# Editing a minibinder against a Blautia DUF4313 protein

The target is a DUF4313 domain-containing protein from Blautia sp. AF17-9LB: MKYKTEEVQYIKVEVKNMRTDKKYMMIVTEEDDRYDAEDGYDCDFYADHPWEGNLIDIVYGNNIDELRGNGENEGMFYMLYLAENGERIGYGCIDFDAIEETISISELEKCKDMNTTWTKDDIINALVEGDIEPTNVNIAKVITADFVQNFNDRVIELGNEMISWQVSDVFKKKGE

The starting binder has 72 residues: MVDLFDLPKGGRLILGKSGDYHLIYRRNPETDEAEFVKYDPSTDTETILSEEEGIELFEKFLEERHAEMTLQ

Here is the predicted structure of the unmutated complex.
């Protein structure tokens, strides 16, 4: 038997001022005056390639208000990262409505699907709890196609009720 | 972090400018590894820095920006 030795050597560079407990890191850049706008190095170029510009600020934040600050970076360019792993999740010309949408999408992707699985073992347990021998014949009597359909429909209905209650709780407290 | 700024291949971010040089962070086109470069615009020459040296210079630029912001 051979060992597969695939070591990816991962070297993290930690800069003292780059370390943060915040969720996001935004690198702000401006146009570099080394290049002429007439040669295609204009505002649109730096919006599409903010990493070619001059770094002018590093902003850490947990939300859009903290990233926006006093608004002093409007009209500049940005690269937005998840601070925990350094993944770039957005870049372009600074538009805080668009940045907020990007953040919201990133947060939604972290939400795991609300997923629960019922299996044959759950049927077996219910049979045993009811003093019924969990034979394959008895399991098949319980888990029919009609039962599975009705179960799924009912779970969806209850799930939607719970979501509606959560929405009401979130916005009722703010609307009061 | 893996790469300080997760630059795309060929990316070349200017971290700071001094009268004597520009500090640049870039992706090496052959190795695809990030590196710090000290660029002298007067002679058009580049010197690849060690990681420690590049970080030290970058931190000096960050401190200078912070000092400039607090003077006003």
């Amino acid at each position: 038997m051979k060992y597969k030795t695939e070591e990816v050597q991962y070297i993290k560079v930690e800069v003292k001022n780059m370390r943060t407990d915040k969720k996001y890191m935004m690198i702000v850049t401006e146009e570099d005056d080394r290049y002429d706008a007439e040669d295609g190095y204009d505002c649109d170029f730096y919006a599409d390639h903010p990493w070619e510009g001059n770094l002018i600020d590093i902003v850490y934040g947990n939300n859009i208000d903290e990233l926006r600050g006093n608004g002093e970076n409007e009209g500049m360019f940005y690269m937005l990262y998840l601070a925990e792993n350094g993944e770039r999740i957005g870049y372009g010309c600074i538009d805080f409505d668009a940045i907020e949408e990007t953040i919201s999408i990133s947060e939604l992707e972290k939400c795991k699907d609300m997923n629960t699985t019922w299996t044959k073992d759950d049927i077996i347990n219910a049979l045993v709890e009811g003093d019924i021998e969990p034979t394959n014949v008895n399991i098949a009597k319980v888990i029919t196609a009609d039962f599975v359909q009705n179960f799924n429909d009912r779970v969806i209905e209850l799930g939607n009720e719970m979501i509606s209650w959560q929405v009401s709780d979130v916005f009722k407290k703010k609307g009061e | 972090m893996v790469d300080l700024f997760d630059l795309p291949k060929g990316g070349r971010l200017i971290l700071g400018k001094s009268g004597d040089y520009h500090l640049i962070y870039r992706r090496n086109p052959e190795t695809d590894e990030a590196e710090f470069v000290k660029y002298d615009p007067s002679t058009d020459t580049e010197t690849i820095l060690s990681e420690e040296e590049g970080i030290e210079l970058f931190e000096k630029f960050l401190e200078e920006r912070h000092a400039e912001m607090t003077l006003q």

The binder's first strand makes backbone hydrogen bonds with target W51, G53 and L55. Its opening loop lies against target Y10, M18, I27 and Y81, and its helix crosses target V15, N17 and I58. All structures and binding outcomes here come from computation, and none has been measured.

Each design edits the running best, initially the starting binder. Residues belong to the binder unless marked as the target's.

## 1. What do M1Y and P8Q do?

In the opening loop, M1 has no steady contact, while P8 rests on target W51.

Result: The design is predicted to bind far worse and is dropped. No reliable pose emerges. Losing proline's rigid ring may loosen the loop, though M1Y could contribute.

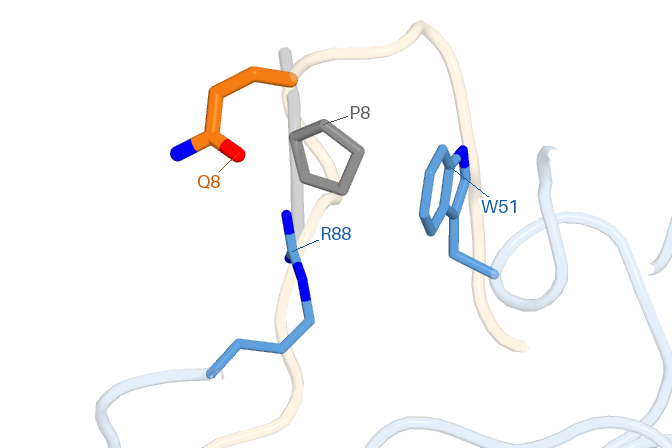
P8Q overlaid on the earlier pose near target W51 and R88, with the old side chain gray, the new one orange and target residues blue. These views use one predicted model apiece and draw its polar contacts as dashes; some don't hold up in repeat predictions, and the text doesn't count them.

## 2. How do L13W and E51R fare?

Strand residue L13 bonds to the backbone of target W51 and nestles against target W51, L55 and M79. Helix residue E51 grazes target V13.

Result: This pair is predicted to bind far worse, with no dependable placement. Tryptophan may be too bulky for leucine's space, but the charge reversal is not tested separately.

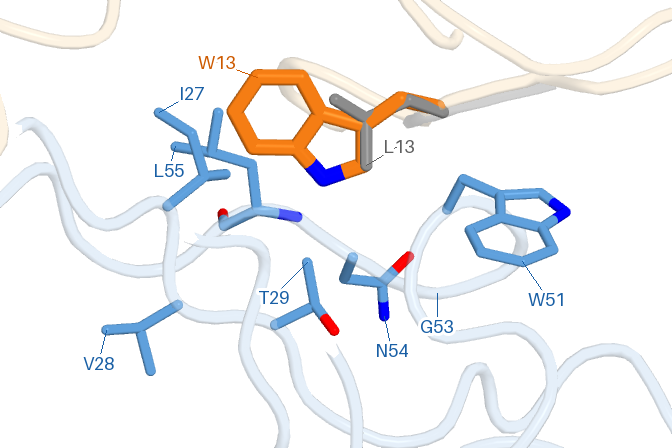
L13W overlaid on the earlier pose, near target I27, W51 and L55.

## 3. What comes of F5Y and R12K?

Loop residue F5 contacts target M18 and I27, and its backbone bonds to target Y81. On the strand, R12 sits near the similarly charged target R34.

Result: Predicted binding is far worse, and the pose is uncertain. Tyrosine may push a hydroxyl into a greasy patch, while lysine keeps the positive charge.

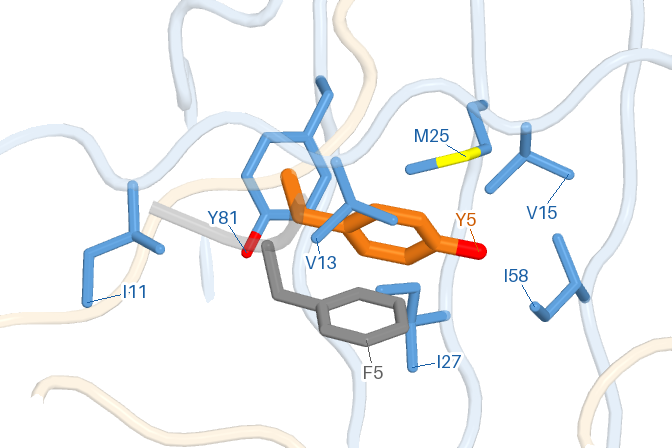
F5Y among target M25, I27 and Y81.

## 4. What happens with R12I and I55K?

R12 neighbours target R34, and helix residue I55 leans on target V15.

Result: The design is predicted to bind far worse and finds no convincing pose. Putting a charge at a hydrophobic contact may outweigh any relief from removing one at position 12.

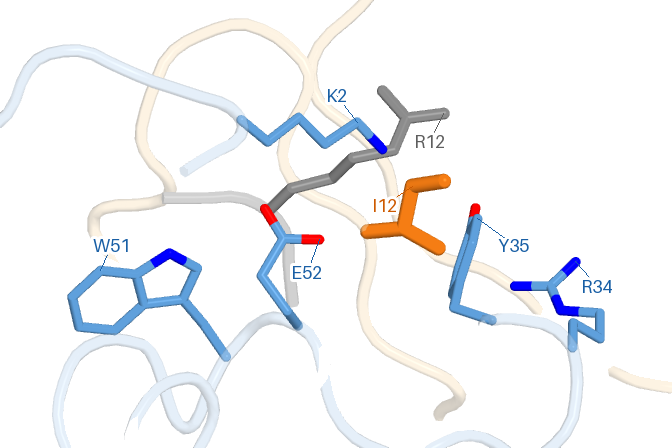
R12I beside target R34, W51 and E52.

## 5. Do K17R and E51D change anything?

Both edits preserve charge. Strand residue K17 forms salt bridges with target D32 and D33, while E51 brushes target V13.

Result: The pair is predicted to bind far worse. Side-chain length and shape may matter beyond charge, but there is no trustworthy pose to show how.

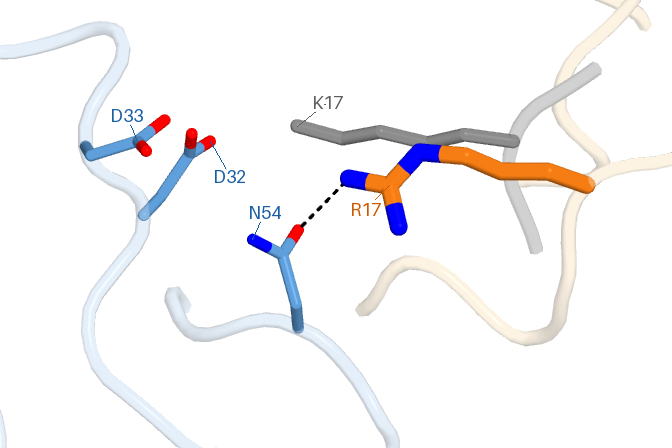
K17R near target D32, D33 and N54.

## 6. How do L4I and L13I compare with the leucines?

Loop residue L4 touches target V15 and M18, and L13 sits against target W51, L55 and M79.

Result: This design is predicted to bind worse, so the start remains the running best. Its placement is unresolved. Isoleucine branches closer to the backbone, which may fit poorly at either site.

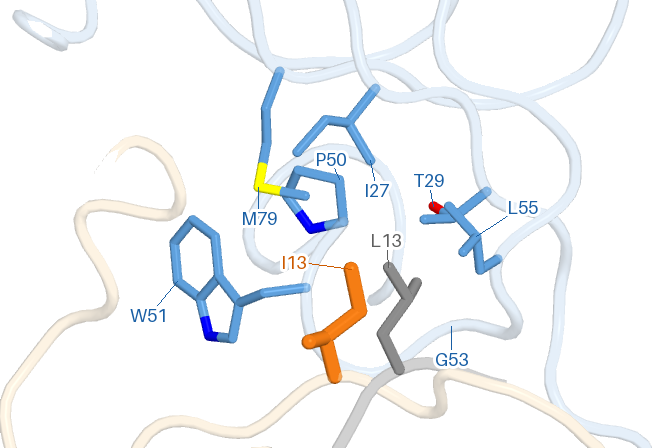
L13I among target W51, L55 and M79.

## 7. What follows from R12N and R65L?

R12 lies close to target R34, while helix residue R65 hydrogen-bonds to the backbone of target L55.

Result: The design is predicted to bind better and becomes the running best. In a shifted pose, N12 pairs backbones with target W51, and L65 meets target I56. F5 trades its bond to target Y81 for packing against target M25 and Y81, and L62 reaches target M18. Reduced repulsion and added hydrophobic contact may both help, though their shares are unknown.

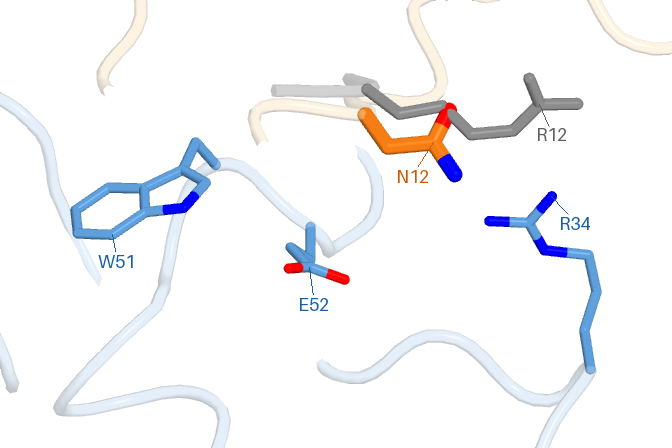
R12N beside target R34, W51 and E52.

## 8. How does the loop take L4I and F5L?

L4 now rests on target V15, and F5 spans target M18, M25, I27 and Y81.

Result: The edited binder is predicted to bind far worse. The pose moves, leaving both new residues only skimming target I11, Y81 and G86, with L5 also grazing target I27. Leucine probably cannot fill the ring's space, although L4I may also hurt.

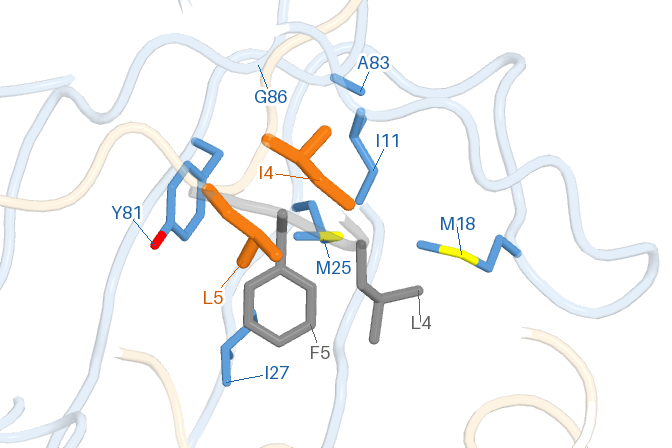
F5L and L4I near target I11, M18, I27 and Y81.

## 9. What about L4H and H66Q?

L4 contacts target V15, and helix residue H66 lies against target N17.

Result: Binding is predicted to be far worse. The binder shifts, with H4 touching target K12 and N85 and bonding to the latter's backbone. M1 gains target R19, but Q66 has no steady partner and I14 loses target R34. The more polar histidine may draw the loop away from a better seat.

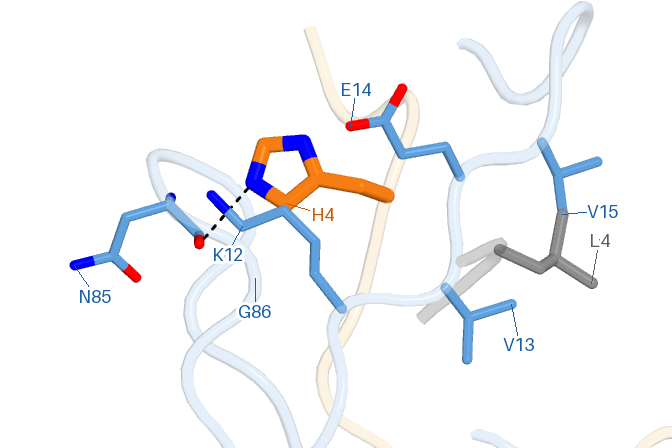
L4H near target K12, V15 and N85, with the old binder overlaid on the new pose.

## 10. Where do L13I and E63M lead?

L13 pairs backbones with target W51 and touches target W51 and L55. Helix residue E63 just reaches target K16 and N17.

Result: The design is predicted to bind far worse, without a credible pose. A second setback involving L13I casts suspicion on its branching, though neither design isolates it.

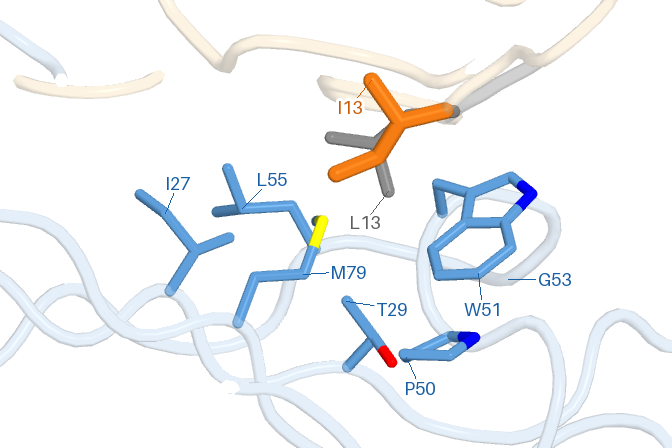
L13I overlaid on the earlier pose, beside target W51, L55 and M79.

## 11. What is the effect of L13A and F58Q?

L13 lies on target W51 and L55, while helix residue F58 covers target V15, M18 and L55.

Result: This version is predicted to bind far worse and cannot be placed reliably. Both edits remove hydrophobic surface, probably leaving the area around target L55 poorly covered.

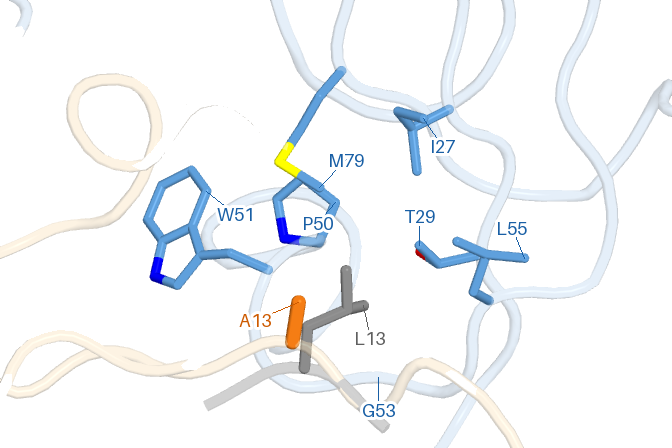
L13A overlaid on the earlier pose, near target W51, L55 and M79.

## 12. Do D3L and F36L matter?

Loop residue D3 lightly touches target Q9 and I11. F36, on the third strand, has no lasting target contact.

Result: The pair is predicted to bind better, and both edits join the running best. L3 brushes target Q9, Y10 and I11, while L36 still has no steady partner. Shedding a charge beside target I11 may help, but the contacts do not clearly explain the gain.

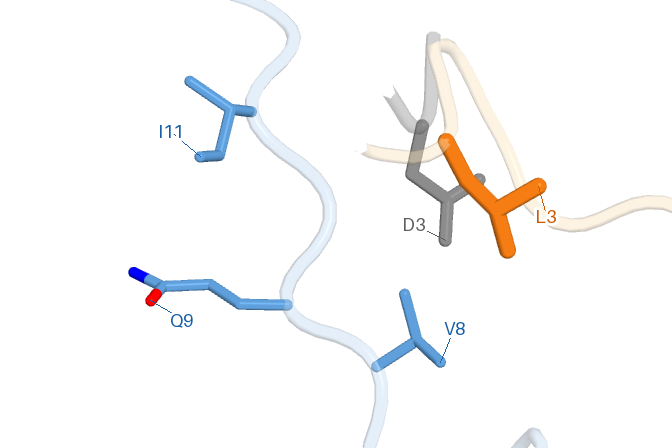
D3L beside target V8, Q9 and I11.

## 13. How do V2A and D32E play out?

In the loop, V2 now rests against target I11. The binder's D32, on the third strand, makes no steady target contact.

Result: This design is predicted to bind better and takes over as the running best. A2 only grazes target I11, and E32 gains no partner, so the contacts leave the improvement unexplained.

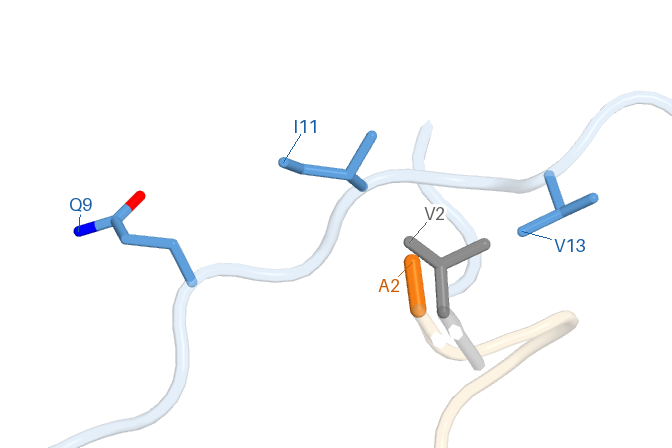
V2A near target Q9, I11 and V13.

## 14. How does the strand take L15K and K17R?

L15 makes glancing contact with target L55, and K17 forms a salt bridge with target D32.

Result: The design is predicted to bind far worse, and its pose is unclear. Lysine may be unwelcome beside a target leucine, and K17R is also suspect after design 5.

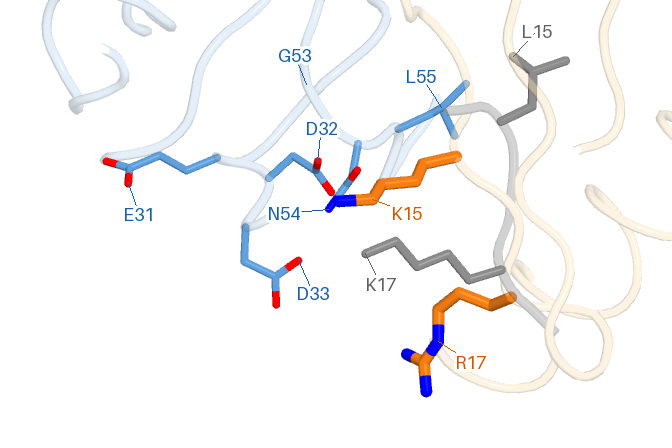
L15K and K17R overlaid on the earlier pose, near target D32, D33 and L55.

## 15. What changes with L13V and E59T?

L13 contacts target W51 and M79. Helix residue E59 lies against target V15 and K16, bonds to the latter's backbone, and uses its own backbone to bond to target N17.

Result: Predicted binding is far worse. V13 keeps its bond and packing with target W51 but loses target M79, and T59 merely skims target V15. F5 and F58 both lose target M18, while D6 gains packing on target Y81 but loses its backbone bond to target G86. Both new side chains seem too short.

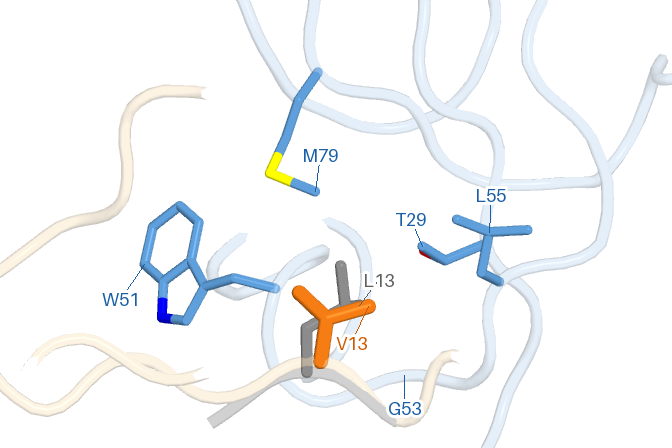
L13V near target W51 and M79, with the old binder overlaid on the new pose.

## 16. What do N12Y and L15V bring?

The backbone of N12 bonds to target R34 and W51, while L15 brushes target L55.

Result: The pair is predicted to bind far worse. Y12 retains only the bond to target W51, and V15 settles against target L55. The pose shifts, and L13 loses both target M79 and its bond to target W51, suggesting that the edits unseat the strand.

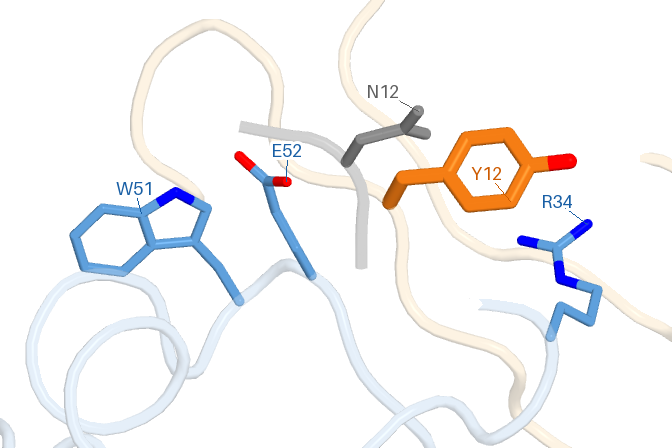
N12Y beside target R34, W51 and E52.

## 17. How do A2D and L3F fare?

Near the start of the chain, A2 grazes target I11 and L3 leans on target Y10.

Result: This binder is predicted to bind far worse. D2 faintly contacts target E14 and V15, and F3 has no steady partner. L13 gains target L55, but L7 loses target W51, and the bonds from D6 to target G86 and E59 to target N17 disappear. Added charge or bulk may displace the loop.

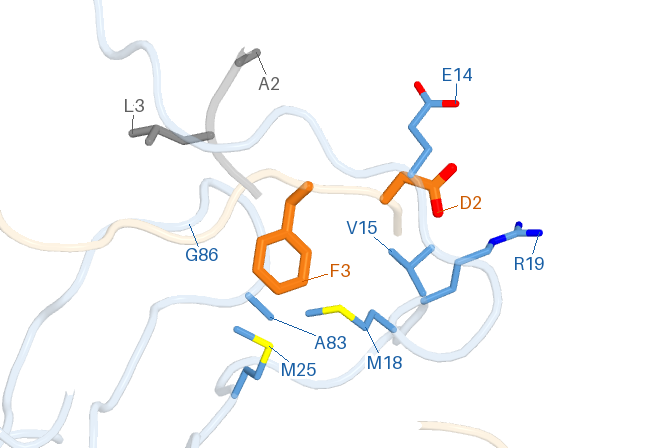
L3F and A2D near target E14, V15 and M18, with the old binder overlaid on the new pose.

## 18. What happens with A2I and L7W?

A2 lightly touches target I11, and loop residue L7 rests on target W51.

Result: The design is predicted to bind far worse, leaving the running best unchanged. Either larger side chain could crowd the loop, but no reliable pose shows which.

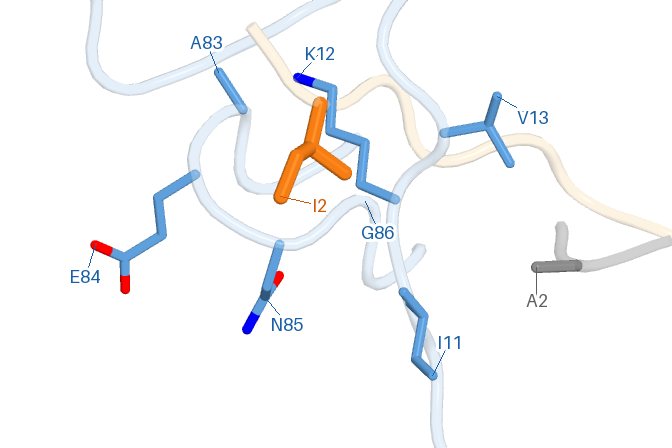
A2I overlaid on the earlier pose, near target I11, V13 and G86.

## The best design and what the target wants

Design 13 is the overall best, carrying V2A, D3L, R12N, D32E, F36L and R65L. It is predicted to bind far better than the start, with a confidently modelled interface.

Its sequence is: MALLFDLPKGGNLILGKSGDYHLIYRRNPETEEAELVKYDPSTDTETILSEEEGIELFEKFLEELHAEMTLQ

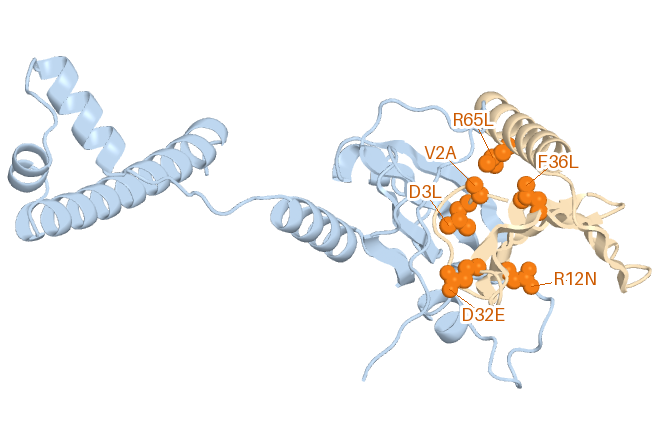
The final complex, with the target pale blue, the binder pale orange and side chains that differ from the start as orange spheres.

The predictions favor a strand whose residues 12 to 14 pair backbones with target W51, G53 and L55. Since edits come in pairs, preferences at single positions are inferences. Small, neutral asparagine suits position 12 near target R34, and lysine suits position 17 opposite target D32. Leucine is favored at 13, where every design with tryptophan, isoleucine, alanine or valine is predicted to bind worse.

In the loop, the favored arrangement has F5 on target M18, M25, I27 and Y81, with L7 and P8 on target W51. The unedited D6 forms a salt bridge with target R88. A small residue at 2 and leucines at 3 and 4 complete the loop. On the helix, the predictions favor hydrophobic residues at 55, 58, 62 and 65, plus a glutamate at 59 long enough to reach the backbone of target K16.

They argue against charged or polar replacements at hydrophobic contacts, new aromatic bulk at 3, 7, 12 or 13, and assuming that a conservative edit is harmless.